Q: Which surface of the target, a Toprim domain-containing protein from Zophobas morio, does this minibinder cover?

Target: MKFQEIILVEGKGDVERIKQAFPNDEIDFLISHGLGFNEKLLELCRQANESRGLIVFTDPDGPGNKIREKVNEYLNFKCKNAFIDKKKIVDHGKIGVAEAELVDIVEAIKNAVTFEGNNGETIS

Starting binder: DEDDYDVVTLERSVNDGDGPSVTGYPFIDPDGGSLFFDEDNFALYLDENGNIYDFNLSDVFPDLTYDDIIDLSPAERVEALEEIEEYVEDEFQ

Predicted structure:
């Protein structure tokens, strides 16, 4: 099956891990390369979201959350977000998408929802 | 360098194994498609409908090197993207 949404991740390791979690699916990725952040990435995310939908699946750490915040703000919180459950971070905080259990990646992506609360649904 | 601040990777999945992946400086049309290409002129084109096509820029611009393409002016980039859109429609319809 081909995924409708394009998935934004931080690195090739994340891509490889997600492919392991969905070995029979075709998935297209945008890769931000971690520390890199620019207006071109934001605009590409907008194009992806408007054409096919975007799932933001960055690491549950400072840099990953910053990328997620900026992308969601640029898209008026109208993109989907996948999250690794924080309670499954078992080691010294080195749990990213590339290190997550495959079942947790499957669950994170299948449960991805828009970050819509007060700001992005219909009023703003 | 700016730690790849202008460089983004687009990867298109295929049914079996590794799909094409380009890390490059994208030419972006806010109202159209976006072109990703590397120093070997290997390109991915993300169109306005979300489809991703792979080709080599030498098939579109046989007389231009990578250095010629990366140095295009803003107006020339618009023209190049129009040529790429036509090429994609003709080749991949």
């Amino acid at each position: 099956m081909k995924f409708q949404e394009i998935i934004l991740v931080e690195g090739k390791g994340d891509v490889e891990r997600i492919k392991q979690a969905f070995p029979n699916d075709e998935i297209d990725f945008l890769i931000s390369h971690g520390l890199g952040f620019n207006e071109k990435l934001l605009e590409l995310c907008r194009q992806a979201n408007e054409s096919r939908g975007l799932i933001v699946f960055t690491d549950p750490d400072g840099p990953g959350n910053k990328i997620r915040e900026k992308v969601n703000e640029y898209l008026n919180f109208k993109c989907k977000n996948a999250f690794i459950d924080k309670k499954k971070i078992v080691d010294h905080g080195k749990i990213g998408v590339a290190e997550a259990e495959l079942v947790d990646i499957v669950e994170a992506i299948k449960n991805a929802v828009t970050f819509e609360g007060n700001n992005g649904e219909t009023i703003s | 360098d700016e730690d790849d601040y202008d460089v983004v990777t687009l990867e298109r999945s295929v049914n079996d194994g590794d799909g094409p992946s380009v890390t490059g400086y994208p030419f972006i049309d806010p109202d159209g498609g976006s072109l990703f290409f590397d120093e070997d002129n290997f390109a991915l084109y993300l169109d306005e409908n979300g489809n991703i096509y792979d080709f080599n820029l030498s098939d579109v611009f046989p007389d231009l090197t990578y250095d010629d393409i990366i140095d295009l002016s803003p107006a020339e980039r618009v023209e190049a993207l129009e040529e790429i859109e036509e090429y994609v429609e003709d080749e991949f319809q």

A: It pairs with an exposed strand and covers the neighboring helix. Structures and outcomes alike reflect how a predictive model sees the interface, and none is a laboratory measurement.

Q: What about the binder swaps p.Ser13Trp, p.Tyr25His and p.Ser34Asn?

A: Loop residue Ser13 hydrogen-bonds to target Ile27 and Asp28, loop residue Tyr25 touches target Lys40, and strand residue Ser34 bonds to target Gln47. The variant scores far below the start and cannot be placed reliably. Tryptophan may be too bulky, but no swap is isolated.

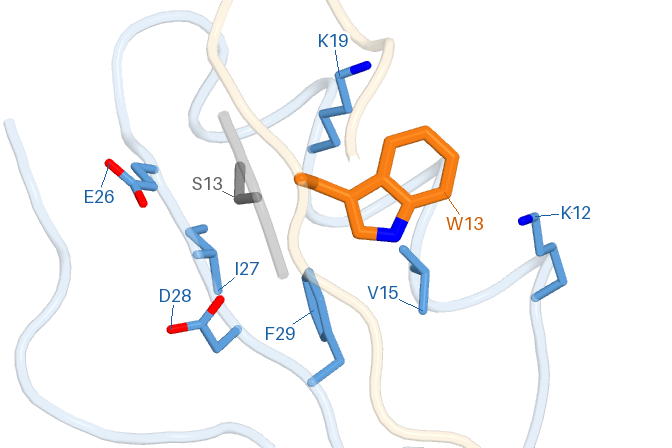
Swap p.Ser13Trp near target Ile27 and Asp28, with the old side chain gray, the new orange and target residues blue. Dashes in these pictures mark polar contacts in a single prediction; the text follows the consensus of the predictions, so the two can differ.

Q: And p.Val14Ser?

A: This loop valine only grazes target Glu26. The swap is predicted to be advantageous, and the variant becomes the parent for subsequent swaps. Serine makes little contact, but binder Gly17 gains a backbone hydrogen bond to target Lys19, suggesting the loop settles differently.

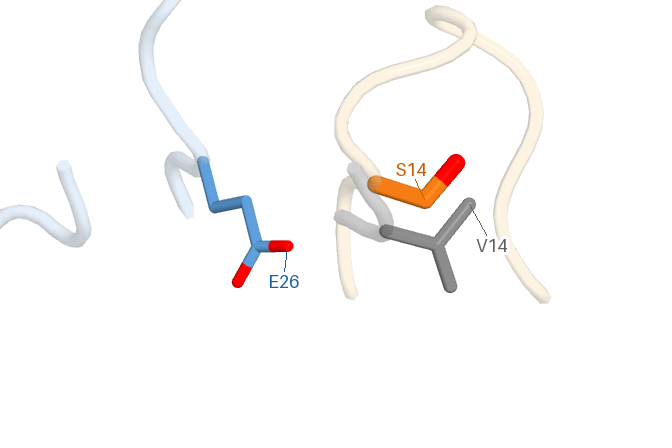
Swap p.Val14Ser beside target Glu26.

Q: How do p.Val8Leu, p.Asn15Ser and p.Pro26Lys fare?

A: Strand residue Val8 rests against target Leu41 and Leu44. In loops, Asn15 meets target Glu26, and Pro26 target Lys40 and Leu44. The combination is predicted to be very damaging, leaving no dependable pose. Crowding or repulsion between lysines could contribute.

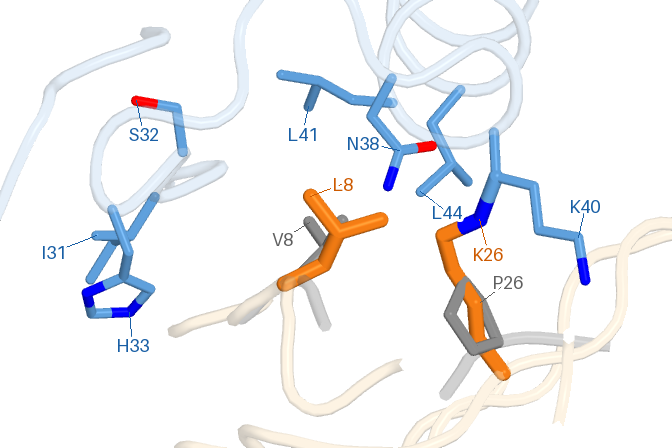
Swaps p.Val8Leu and p.Pro26Lys near target Lys40, Leu41 and Leu44.

Q: What of p.Tyr5Ile, p.Ile28Gly and p.Leu46Lys?

A: Tyr5's loop backbone bonds to target Asn38. On strands, Ile28 contacts target Lys40, Glu43 and Leu44, while Leu46 brushes target Ile6. This variant is far inferior by the score, and its placement is uncertain. Glycine plausibly removes packing and loosens its strand.

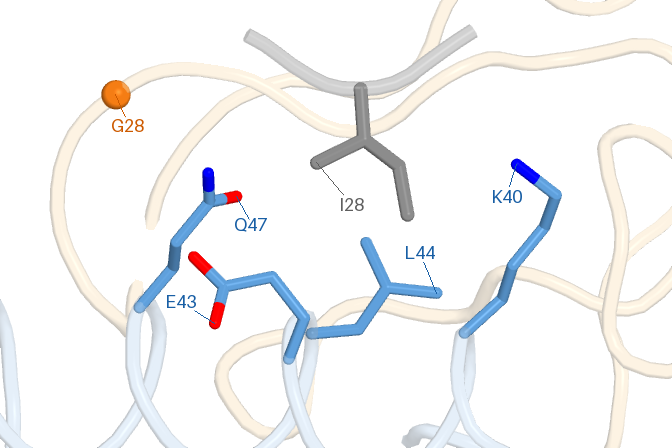
Swap p.Ile28Gly, overlaid on the earlier pose, near target Lys40, Glu43 and Leu44.

Q: What does p.Ser13Gly do?

A: Ser13 lies against target Glu26 and Ile27, with backbone bonds to target Ile27 and Asp28. The variant scores above the parent and replaces it. Both bonds survive without a side chain, and binder Asp6 gains a salt bridge to target Lys40. Glycine's flexibility may ease the pairing.

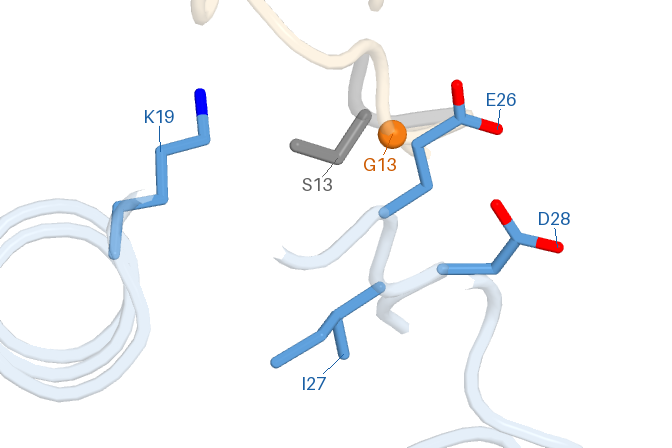
Swap p.Ser13Gly beside target Glu26, Ile27 and Asp28.

Q: And p.Tyr5Lys?

A: Tyr5 has its backbone bond to target Asn38. The swap is predicted to be tolerated, but the parent stays. Lysine finds no lasting partner and binder Asp6 loses its salt bridge, so neither contact seems essential.

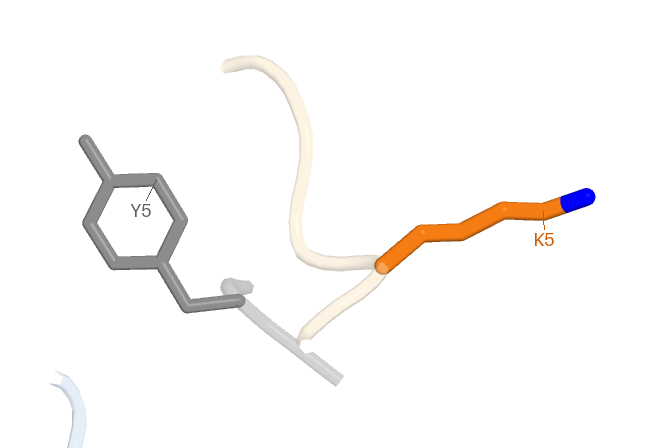
Swap p.Tyr5Lys, old binder overlaid on the new pose, with no target residue close enough to draw.

Q: What happens with p.Leu10Phe, p.Phe36Met and p.Glu48Asn?

A: Strand residues Leu10 and Phe36 share target Leu30, Phe36 also reaches target Leu44, and loop residue Glu48 skims target Ser51. The variant scores far below the parent. Phe10 adds contacts with target Ile6 and Phe29, while Met36 loses target Leu30. The hydrophobic patch may fit less snugly despite those additions.

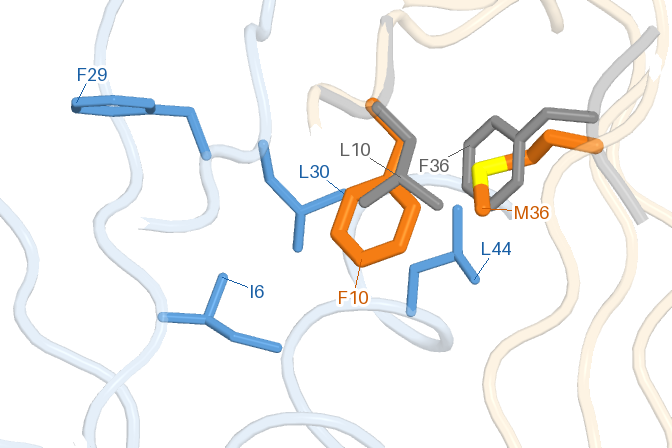
Swaps p.Leu10Phe and p.Phe36Met near target Ile6, Phe29, Leu30 and Leu44.

Q: How about p.Tyr5Phe, p.Arg12Gln and p.Ser21Gln?

A: Tyr5 bonds to target Asn38, loop residue Arg12 brushes target Ile27 and Asp28, and strand residue Ser21 bonds to target Lys12. The set is predicted to be very harmful. Phe5 leans on target Leu35, and both glutamines make only faint contact. Losing the two hydrogen bonds may contribute.

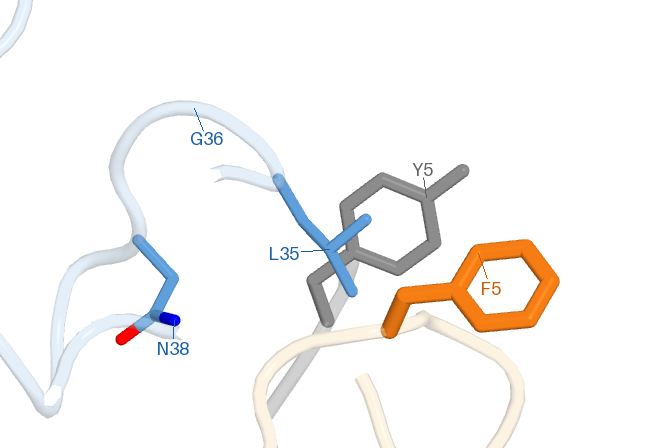
Swap p.Tyr5Phe near target Leu35 and Asn38.

Q: And p.Glu11Tyr, p.Tyr25Val and p.Asp29Ser?

A: Strand residue Glu11 forms salt bridges with target Lys12 and Lys19 but sits near negatively charged target Glu16. Tyr25 now lacks steady contact, and Asp29's strand backbone bonds to target Gln47. Superior by the score, this variant becomes the parent.

Tyr11 keeps the backbone pairing, packs against target Val15, Lys19 and Phe29, and hydrogen-bonds to that lysine. Val25 touches target Lys40, and Ser29 retains the backbone bond. A neutral ring probably suits this partly hydrophobic site better than a carboxylate, though no single swap can take the credit.

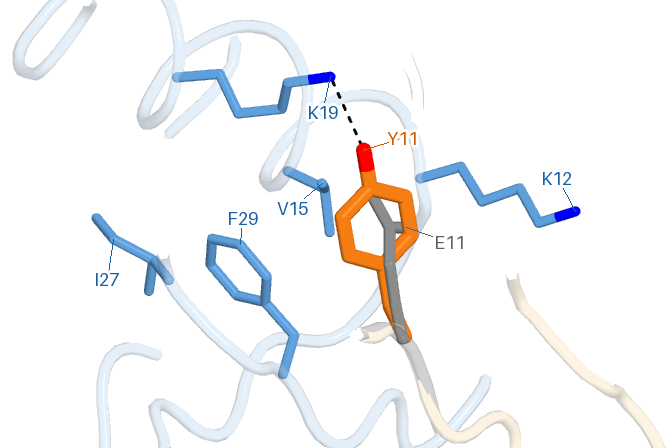
Swap p.Glu11Tyr among target Lys12, Val15, Lys19 and Phe29.

Q: What about p.Tyr5Pro, p.Asp18Lys and p.Asn56Asp?

A: Tyr5 bonds to target Asn38, loop residue Asp18 pairs with target Lys19 near target Glu16, and strand residue Asn56 has no steady partner. The variant scores level with the parent, which stays. None of the new residues holds the target, so losing an attraction and a repulsion may balance out.

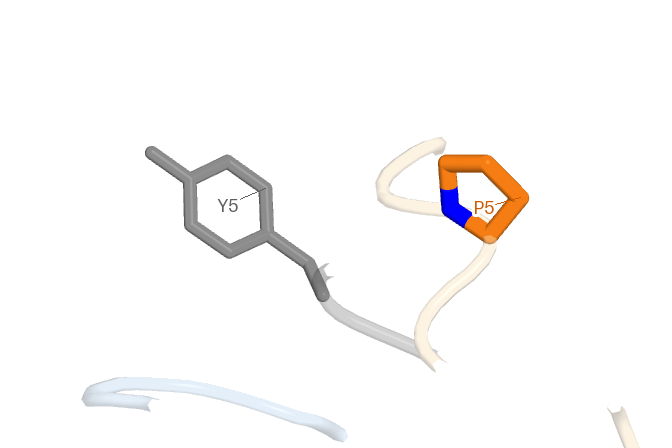
Swap p.Tyr5Pro, old binder overlaid on the new pose, with no target residue close enough to draw.

Q: And p.Tyr5Phe, p.Asp6Pro and p.Ser14Asp?

A: These loop residues respectively bond to target Asn38, touch target Lys40 and graze target Glu26. The variant is inferior by the score. Phe5 loses contact and Pro6 meets target Asn38. Proline may constrain the loop, or Asp14 may repel target Glu26.

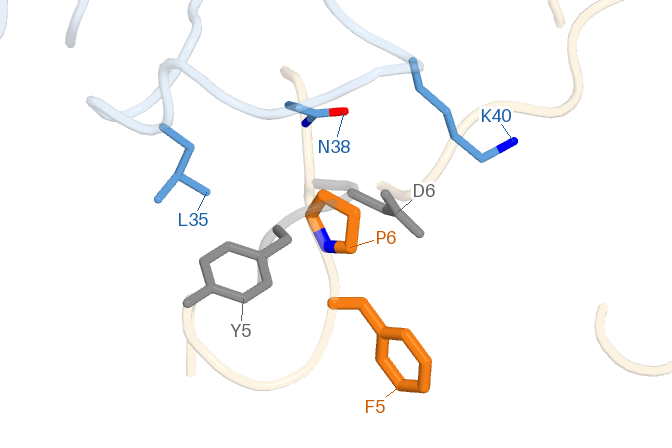
Swaps p.Asp6Pro and p.Tyr5Phe near target Leu35, Asn38 and Lys40.

Q: What comes of p.Tyr5Glu, p.Val8Ala and p.Gly50Val?

A: Val8 covers target Leu41 and Leu44, while the loop backbones of Tyr5 and Gly50 bond to target Asn38 and Arg52, respectively. The trio is predicted to be very damaging. Glu5 disengages, and Val50 adds packing around target Arg52. Ala8 makes only slight contact, probably being too short to cover the leucines.

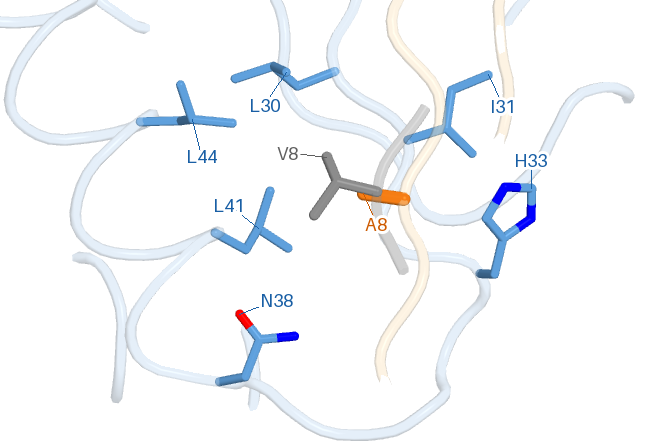
Swap p.Val8Ala near target Ile31, Leu41 and Leu44.

Q: And p.Asp3Leu?

A: Loop residue Asp3 has no steady target partner. The swap is predicted to be harmless but is not kept. Leucine finds no partner either, which likely explains the indifference.

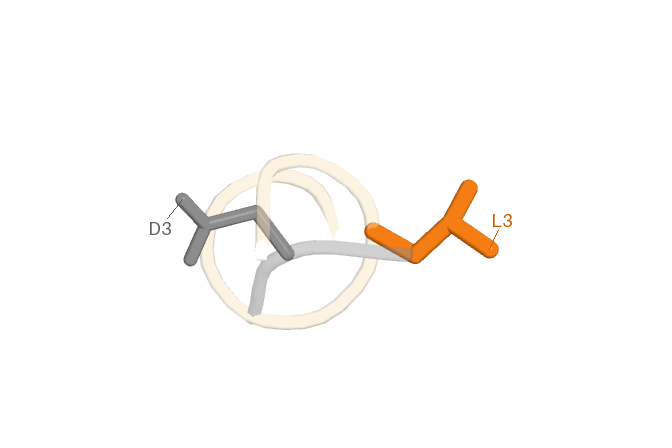
Swap p.Asp3Leu, with no target residue close enough to draw.

Q: How do p.Tyr5Phe, p.Ser14Tyr and p.Gly50Phe fare?

A: Tyr5 and Gly50 bond to target Asn38 and Arg52, and Ser14 skims target Glu26. The variant scores far below the parent. Both bonds persist, Tyr14 stays peripheral, Phe5 meets target Leu35, and Phe50 reaches target Ile6, Gln47, Ala48 and Arg52. Binder Ser34 loses its bond to target Gln47, but that also happens with p.Asp3Leu, so the contacts leave this drop unexplained.

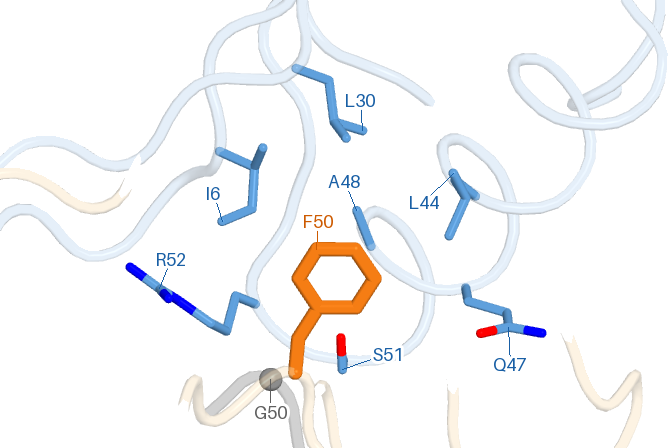
Swap p.Gly50Phe near target Ile6, Gln47, Ala48 and Arg52.

Q: What of p.Val25Ala, p.Ile28Val and p.Gly50Ala?

A: Val25 and Ile28 share target Lys40, Ile28 also covers target Leu44, and Gly50 bonds to target Arg52. These swaps are predicted to be tolerated, without displacing the parent. Ala25 nearly loses contact, Val28 maintains the packing, and Ala50 rests against target Arg52. Modest size changes apparently preserve the fit.

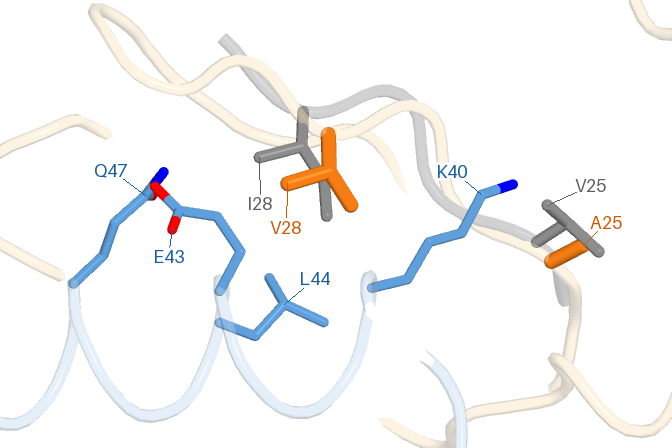
Swaps p.Ile28Val and p.Val25Ala near target Lys40, Glu43 and Leu44.

Q: And p.Asp6Leu, p.Gly13Gln and p.Ile28Thr?

A: Asp6 touches target Lys40, Gly13 bonds to target Ile27 and Asp28, and Ile28 covers target Lys40 and Leu44. The result is far inferior by the score. Leu6 adds target Asn38 and Gln13 bonds to the backbone of target Phe22 and Asp25, but Thr28 loses the helix. Polar threonine may suit that surface poorly.

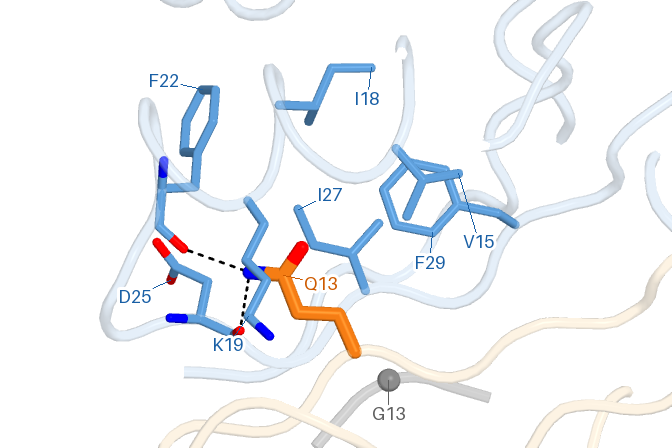
Swap p.Gly13Gln near target Lys19, Phe22, Asp25 and Ile27.

Q: What about p.Tyr5Phe, p.Glu48Gly and p.Ile52Thr?

A: Tyr5 bonds to target Asn38, Glu48 skims target Ser51, and strand residue Ile52 lies against target Asp28. The combination is predicted to be harmful. Phe5 and Gly48 contact the target as before, while Thr52 only brushes it, so reduced packing is a plausible cause.

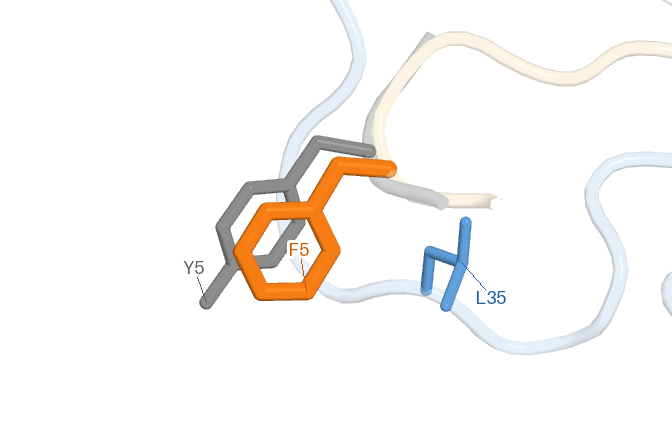
Swap p.Tyr5Phe beside target Leu35.

Q: And p.Thr9Val, p.Ser21Ala and p.Ile28Thr?

A: Strand residue Thr9 pairs with target Ile31 and hydrogen-bonds to target His33. Ser21 now only grazes target Lys12, and Ile28 covers target Lys40 and Leu44. The variant scores far below the parent. Val9 loses both the pairing and the histidine bond, while Ala21 and Thr28 lack steady contact. The hold on both strand and helix probably suffers.

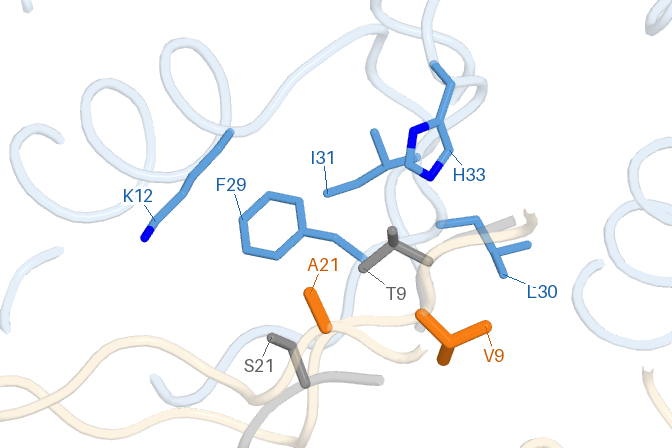
Swaps p.Thr9Val and p.Ser21Ala near target Lys12, Ile31 and His33.

Q: Which design is best overall?

A: The one carrying p.Val14Ser, p.Ser13Gly, p.Glu11Tyr, p.Tyr25Val and p.Asp29Ser, which scores far above the start and has a confidently predicted interface.

Final binder: DEDDYDVVTLYRGSNDGDGPSVTGVPFISPDGGSLFFDEDNFALYLDENGNIYDFNLSDVFPDLTYDDIIDLSPAERVEALEEIEEYVEDEFQ

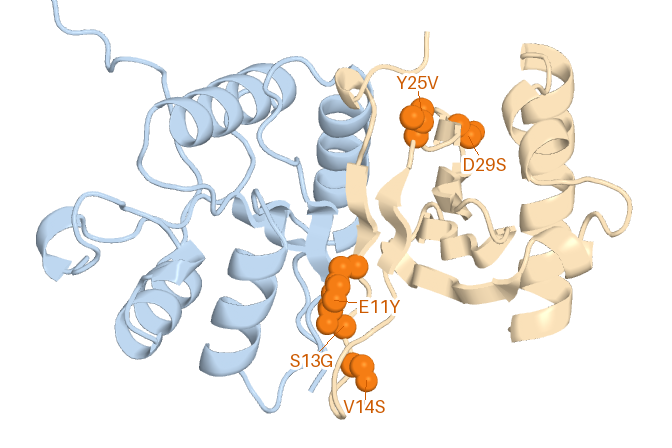
The final complex, with the target pale blue, the binder pale orange and side chains differing from the start as orange spheres.

Q: What does this target want from a binder?

A: The predictions favor backbone pairing from binder Thr9, Tyr11 and Gly13 to target Ile31, Phe29 and Ile27. They appear to prefer a hydroxyl at 9, a neutral aromatic at 11, glycine at 13 and serine at 14. Hydrophobic binder Val8, Ile28 and Phe36 cover the helix around target Leu44, with valine also acceptable at 28 and a small residue preferred at 50.

They disfavor variants that resize Val8, put glycine or threonine at 28, or add bulk at 13 or 50, although each of those swaps comes with others. Binder positions 3 and 5 look comparatively permissive.